# Mutations in a nanobody directed at a PaaI family thioesterase

The target is a PaaI family thioesterase from an Alphaproteobacteria bacterium.

Target sequence: MTAPPGFTETVLADPFEIHVGPVFERGSGGERVFLLRIGERHVNMRGVLHGGMLMTFADLALGQAAWDLTDHAHVVTLSMQSQFLKPARVGDVVEVRPRLLRRTRSLLFLRGDFQVAGELIYTASSIWKILGEA

Starting nanobody, numbered sequentially along the chain: QVQLQESGGGLVQAGGSLRLSCAASGSITDITRLGWYRQAPGKQRELVAVIIGSFLHYADSVKGRFTISRDNAKNTVYLQMDSLRPEDTAVYYCNALYSGKKFELYWGQGTQVTVSS

A model of the two together, with the target as the first chain:
Amino acid sequence: MTAPPGFTETVLADPFEIHVGPVFERGSGGERVFLLRIGERHVNMRGVLHGGMLMTFADLALGQAAWDLTDHAHVVTLSMQSQFLKPARVGDVVEVRPRLLRRTRSLLFLRGDFQVAGELIYTASSIWKILGEA
Amino acid sequence: QVQLQESGGGLVQAGGSLRLSCAASGSITDITRLGWYRQAPGKQRELVAVIIGSFLHYADSVKGRFTISRDNAKNTVYLQMDSLRPEDTAVYYCNALYSGKKFELYWGQGTQVTVSS
């Protein structure tokens, strides 16, 4: 699978993320947009994008944003709340632009609105701990 | 600072083999992820292979033909490329993710691989 025009492949750090990738991106810094094309390995037995895969993609994309916002500090997920709004299927392209809601000294509050062809399919709100208090 | 130096590129006939090396100038004991990317003319850079500890991953286009490995004593990662095809023609880049106090991503300068038909 090749990157869409204007996108490049995200450098994924974790074996789990690499296993479910590739993921593509455009933009830089805290303004990156992430894209996942849904393949056969991402769906449940009905051919619908697995909710666990959406949560994985959210953790990946919001985690990348957390790295951007903290100059690549070590961060960990403390919580994630999900709303599953519409199904997606093989061949669909899921896109998200992470949004910072709030930052404290040691916490980031991030949100992602995940879309297919401009339609919202899933939302995630997450809290991240900045390790080392950098 | 970690510096990465690729070597082993060149011109080879289709069906041939090359072995790329990527030597790190600093300690690689804290390197979490070592990988090879490639960029063909007019195309975007793509992942070829990655090694993280004992985890190995290959792009579908090279699976079964390419092998990534590392030699920690020599601070070197390798890409053995067998059964080369013209579509493997690209600049090959080594990269490393260093897991110190912060995550730091380093890229090599690249080495040209040209596979003639």

All structures and binding effects described here are computed, and experiments would be needed to confirm them.

1. V50I is a predicted loss for binding. Val50, in the binder's CDR2, packs against Ile18 on a target helix, and isoleucine keeps that contact without finding another partner. Both side chains are hydrophobic and branched, so the added carbon may simply be more than this site comfortably holds. The starting design remains the parent sequence.

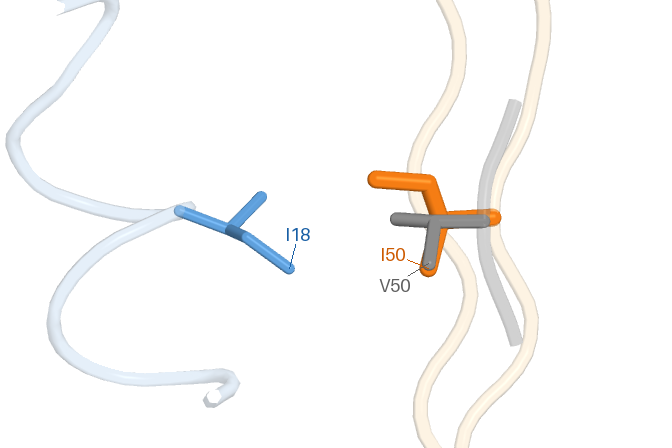
V50I beside target Ile18, with the old side chain in gray, the new one in orange and target residues in blue. Each close-up shows one of several predicted models, with close polar atoms joined by dashes; the text counts only contacts that most of the models share.

2. In the modelled complex, the L97P, K102E, F103M variant binds far less favorably than the parent sequence. In the parent's CDR3, Leu97 lies against target Ala13, Lys102 forms a salt bridge with Asp71 and touches His72, and Phe103 packs against Trp67 and His74. The variant has no reliable bound arrangement. Proline constrains the backbone, glutamate brings like charges together, and methionine lacks a ring; any of these could contribute.

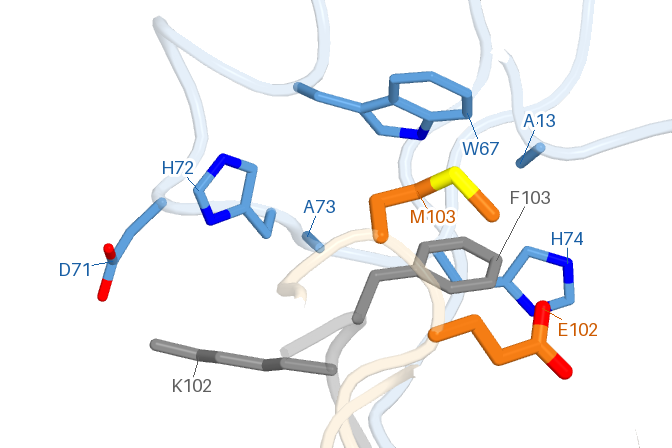
F103M and K102E, with target Trp67, Asp71, His72 and His74.

3. R33I, S99K and G100L together produce looser predicted binding than the parent sequence. Arg33, in CDR1, packs against target Val11 and hydrogen bonds to the backbone of Leu12. In CDR3, Ser99 grazes target His74 and the Gly100 backbone hydrogen bonds to it. None of the replacements holds a steady contact. Binder Tyr37 now reaches Val11 while Leu97 leaves Ala13, which suggests that the nanobody shifts as its polar anchors are lost.

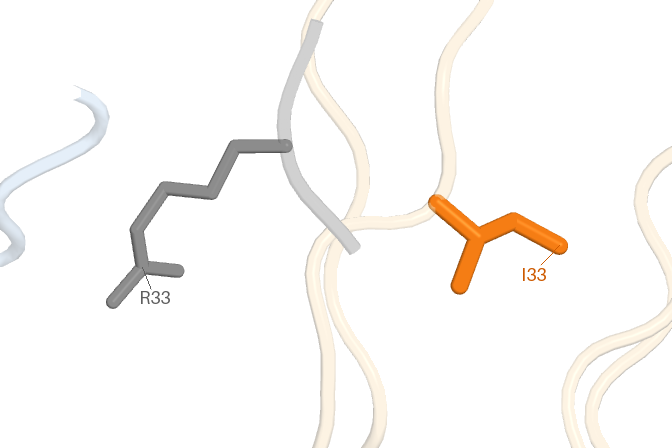
R33I, with the earlier binder superimposed on the new pose and no target residue near enough to draw.

4. When R33H, G100L and F103Y enter the binder, predicted affinity for the target falls. The shorter His33 only brushes target Leu12 and Ala13, and Leu100 again lacks the hydrogen bond to His74. Tyr103 preserves the aromatic packing on Trp67 and His74 and the backbone pairing with His72, adding a further hydrogen bond there. The cost therefore seems more likely to lie at positions 33 and 100, although tyrosine is not tested alone.

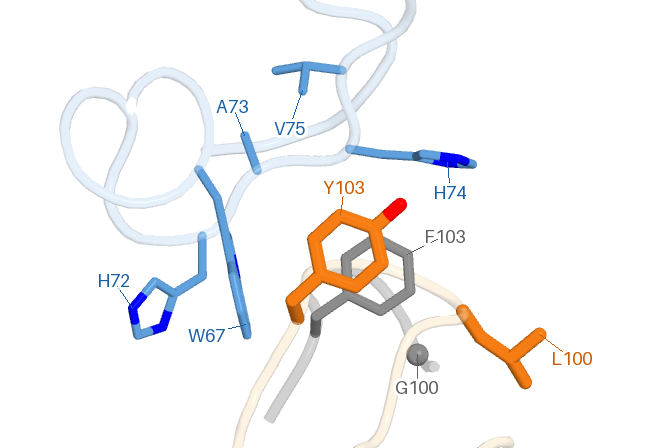
F103Y and G100L, with target Trp67, His72 and His74.

5. I52Y, F55L and F103T leave the modelled hold on the target much looser than that of the parent sequence. In the parent's CDR2, Ile52 rests on target Pro15, and Phe55 covers Pro15 and Ile18. The mutations enlarge position 52 and remove the rings at 55 and 103, and no convincing pose emerges. Disturbing the packing of both CDR2 and CDR3 is a plausible cause.

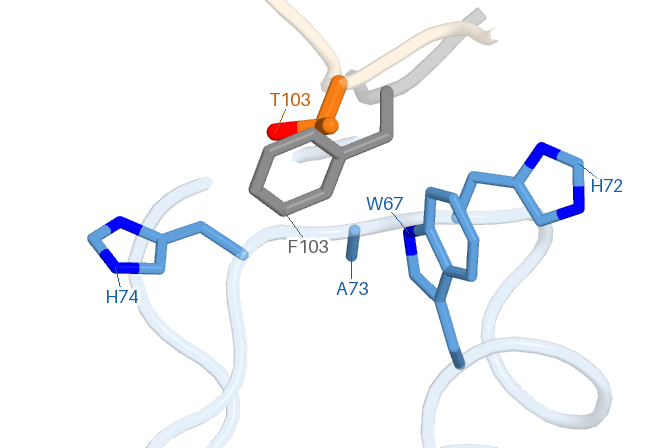
F103T, with target Trp67, His72, Ala73 and His74.

6. The combination of T32V, F55W and K102R is a predicted gain for binding. Position 32, in CDR1, has no steady target contact before or after. Trp55 offers a broader ring to the same Pro15 and Ile18. Arg102 still touches target His72 but exchanges the lysine's salt bridge for hydrogen bonds to the backbone of Thr70 and Asp71, a role that suits the multiple donors of its guanidinium group. No single mutation can be credited, and all three pass into the new parent sequence.

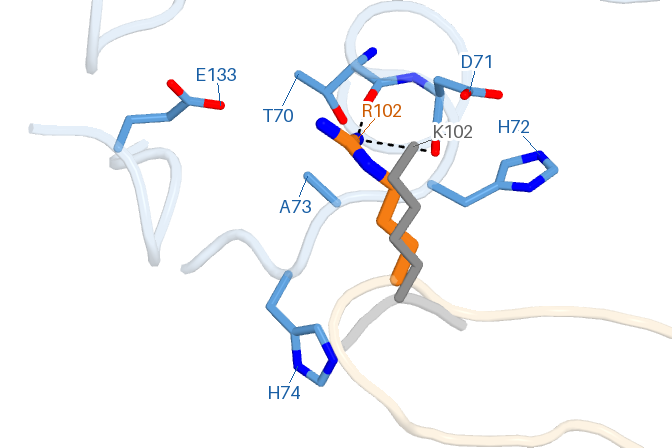
K102R, with target Thr70, Asp71, His72 and Glu133.

7. In the computed complex, the G100S variant binds less favorably than the parent sequence. Ser100 retains the backbone hydrogen bond to target His74, and neighboring binder Ser99 gains a hydrogen bond to the same residue, so the contacts do not explain the loss. Glycine may allow a loop conformation that a side chain strains, which would also fit the Leu100 variants.

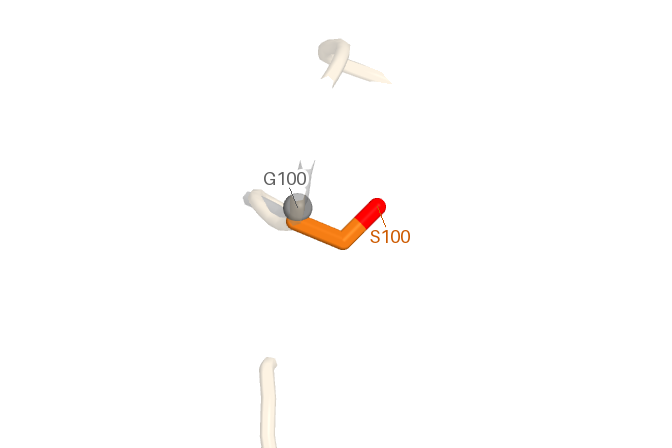
G100S, with no target residue near enough to draw.

8. V50F, I52L and R102K, compared with the parent sequence, produce far looser predicted binding. The parent has Val50 against target Ile18, Ile52 against Asp14 and Pro15, and Arg102 bonded to the target backbone; the variant cannot be placed with confidence. Since Lys102 is compatible with a bound pose in the starting design, suspicion falls more on CDR2, especially on a ring at position 50, where even isoleucine is unfavorable.

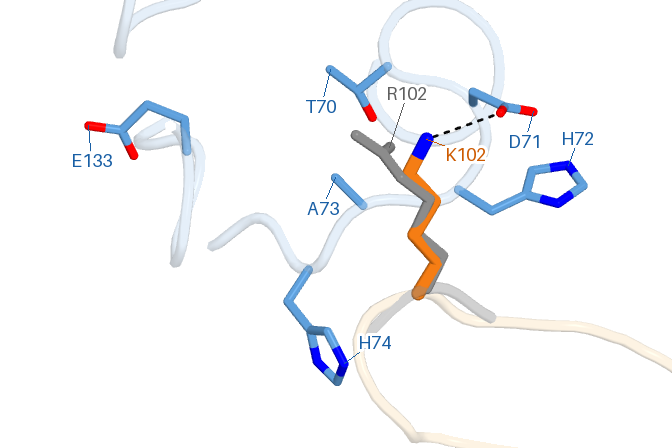
R102K, with target Thr70, Asp71, His72 and Glu133.

9. With R33V, I52Y and W55M in the binder, predicted affinity falls sharply. Valine cannot reproduce the reach of Arg33, which in the parent sequence lies along target Val11, Leu12 and Ala13 and hydrogen bonds to the Leu12 backbone. Tyrosine adds bulk beside Pro15, while methionine gives up the flat surface covering Pro15 and Ile18. No dependable pose remains, perhaps because adjoining parts of the interface are disturbed at once.

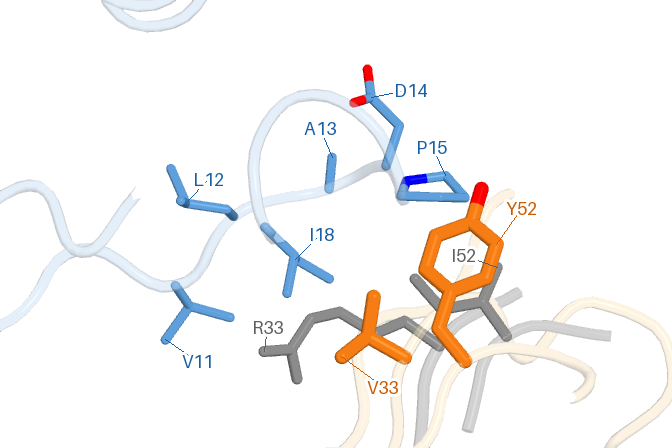
I52Y and R33V, with target Val11, Leu12, Ala13, Asp14 and Pro15.

10. R33H, N95D and L97N leave the predicted hold on the target much looser. In the parent sequence, Asn95 of CDR3 lies at the edge of target Val11, and Leu97 packs against Ala13 and Trp67. The variant, whose placement is uncertain, shortens the side chain at 33 and brings a charge and an amide toward these nonpolar surfaces. Burying such groups without partners would be expected to cost energy.

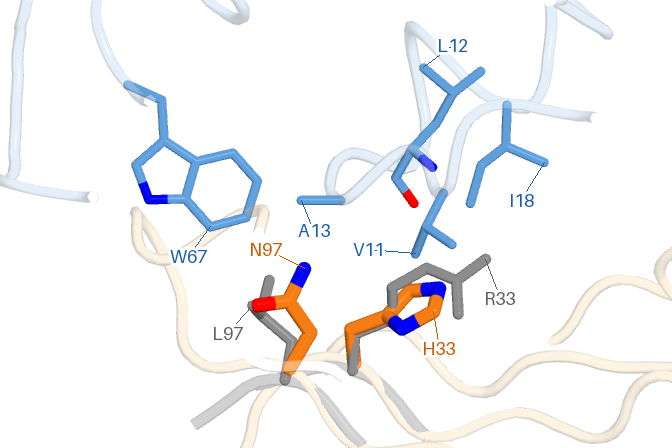
R33H and L97N, superimposed on the earlier design's pose, with target Val11, Leu12, Ala13 and Trp67.

11. R102P is a large predicted loss for binding. This mutation alone is enough to leave the complex without a credible pose. Proline cannot supply the arginine's hydrogen bonds to the backbone of target Thr70 and Asp71. Its ring may also distort CDR3 immediately before Phe103, whose backbone pairs with target His72.

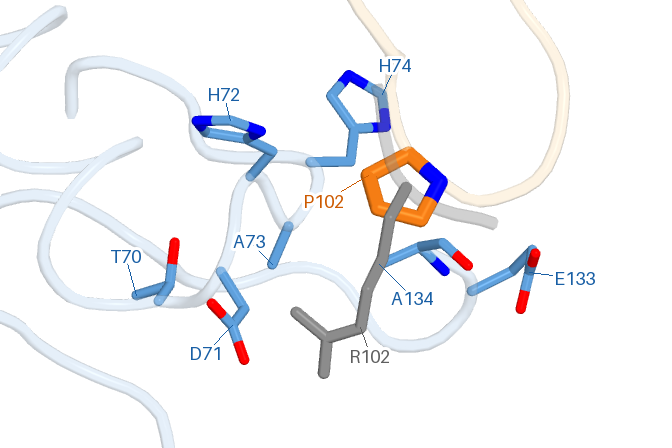
R102P, with target Thr70, Asp71, His72 and Glu133.

12. In the modelled complex, the T29S variant binds about as favorably as the parent sequence. Neither threonine nor serine at this CDR1 position makes steady contact with the target, so removing a methyl group while keeping the hydroxyl appears to matter little. The parent keeps Thr29.

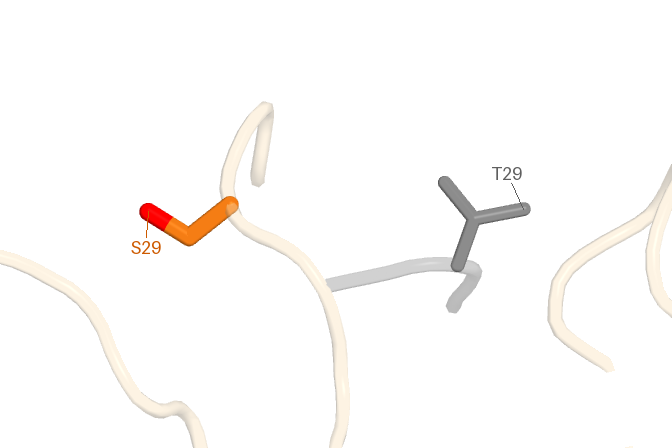
T29S, with the earlier binder superimposed on the new pose and no target residue near enough to draw.

13. L97E, R102I and F103L produce far looser predicted binding than the parent sequence. Glutamate puts a charge where Leu97 meets target Ala13 and Trp67, isoleucine has no side-chain donors for the backbone of Thr70 and Asp71, and leucine removes the ring lying against Trp67 and His74. Each seems poorly matched to its site, but the model yields no trustworthy arrangement from which to separate their effects.

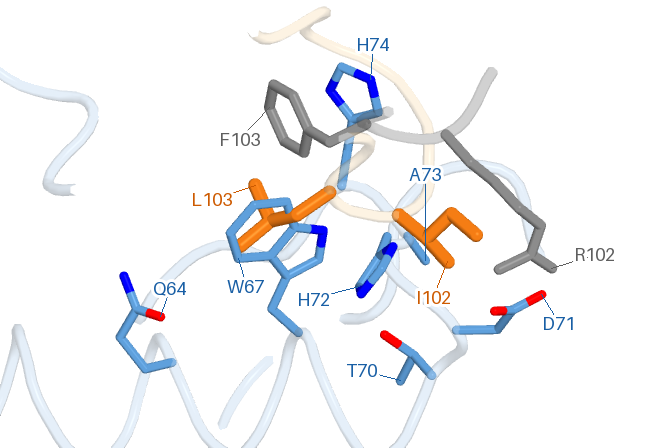
F103L and R102I, superimposed on the earlier design's pose, with target Trp67, Thr70, Asp71, His72 and His74.

14. When R33S, I52F and S99G go into the binder, predicted affinity falls. Phe52 keeps the contacts with target Asp14 and Pro15 and extends to Ala13, and the Gly99 backbone gains a hydrogen bond to His74. Ser33, however, only skims Ala13, giving up the arginine's packing and its bond to Leu12. That loss may outweigh the additions. The variant also shows that a ring at 52 can be accommodated in a bound pose.

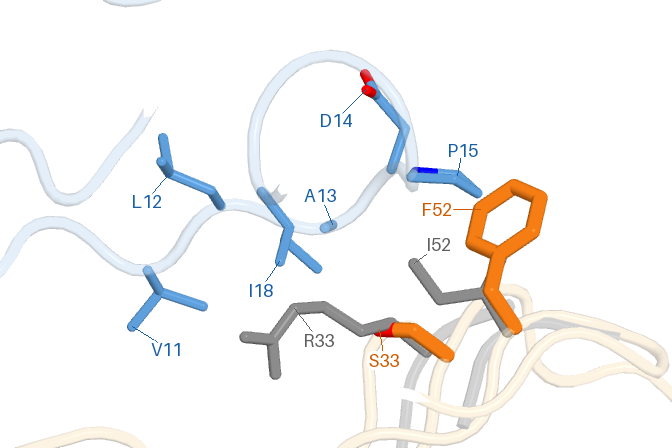
I52F and R33S, with target Val11, Leu12, Ala13, Asp14 and Pro15.

15. R102Q leaves the computed hold on the target looser than that of the parent sequence. Glutamine makes only glancing contact with target Asp71 through His74, and the hydrogen bonds to the Thr70 and Asp71 backbone disappear. Polarity alone seems insufficient here: the site probably needs the length and positive charge that arginine and lysine share.

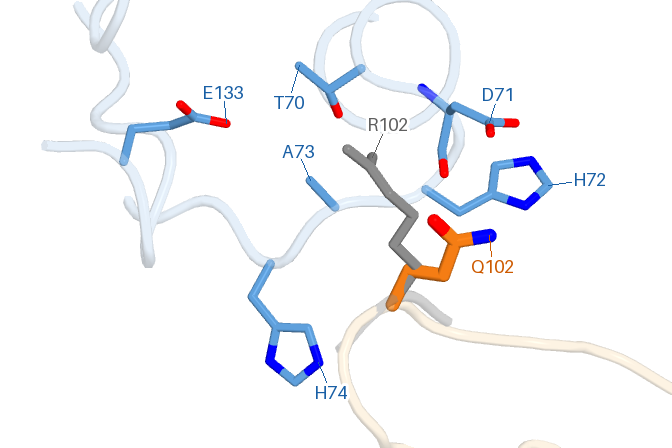
R102Q, with target Thr70, Asp71, His72, His74 and Glu133.

16. I31S is a predicted gain for binding. Neither side chain at this CDR1 position touches the target steadily. Elsewhere, binder Ile52 loses its contact with target Asp14, and Phe103 loses a hydrogen bond to His72 while keeping its backbone pairing. The contacts thus offer no explanation, though a small polar residue might help CDR1 settle. Ser31 is carried forward.

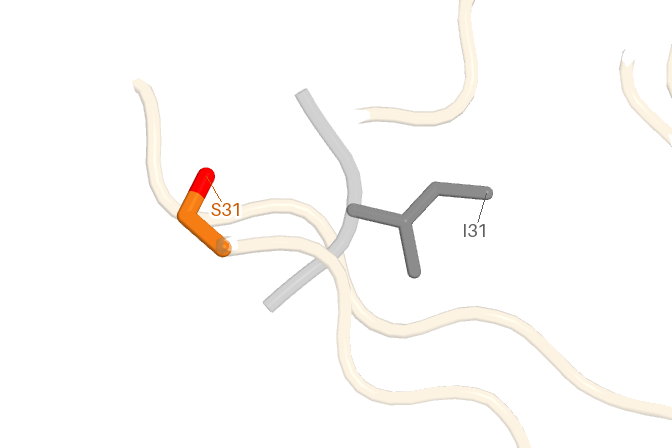
I31S, with the earlier binder superimposed on the new pose and no target residue near enough to draw.

The best design overall is this last variant, which carries I31S, T32V, F55W and K102R. It is predicted to bind far better than the starting nanobody, and its interface is modelled with confidence.

Final sequence: QVQLQESGGGLVQAGGSLRLSCAASGSITDSVRLGWYRQAPGKQRELVAVIIGSWLHYADSVKGRFTISRDNAKNTVYLQMDSLRPEDTAVYYCNALYSGKRFELYWGQGTQVTVSS

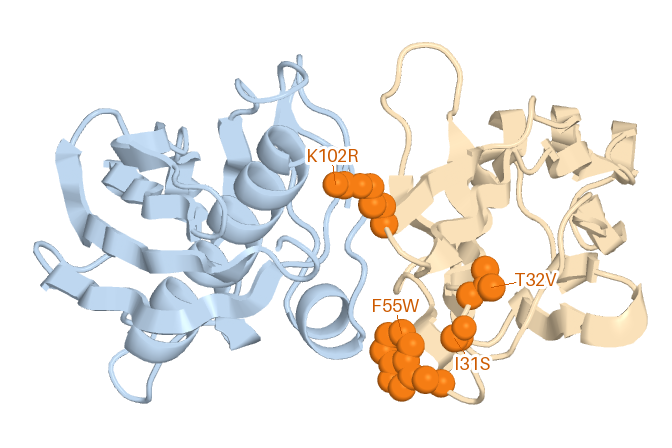
The final complex, with the target in pale blue, the binder in pale orange and the side chains that differ from the start as orange spheres.

The predictions favor a binder that combines close nonpolar packing with hydrogen bonds to the target's loop backbones. Against the helix bearing Pro15 and Ile18, they favor compact Val50 and Ile52 and a broad aromatic residue at 55, with His57 alongside. Along the target's Val11 to Ala13 loop, they favor long, hydrogen-bonding Arg33 for the Leu12 backbone, and hydrophobic Leu97, Leu105 and Trp107 for Ala13 and Val11. The framework also contributes, with Gln44 against target Ala3 and Phe7 and the Leu47 backbone bonded to Glu9.

Around target Trp67 to His74, the preference is for glycine at binder position 100, an aromatic ring at 103 and a long, positive side chain at 102. In the final model, Arg102 bonds to the Thr70 and Asp71 backbone, packs against Ala73 and forms a salt bridge with Glu133. Away from direct contact, serine is favored over isoleucine at 31.

Single mutations argue against extra bulk at 50, a side chain at 100, and proline or glutamine at 102. Less directly, combined mutations argue against shortening Arg33, replacing Ile52, putting proline or polar groups at 97, and removing the rings at 55 and 103.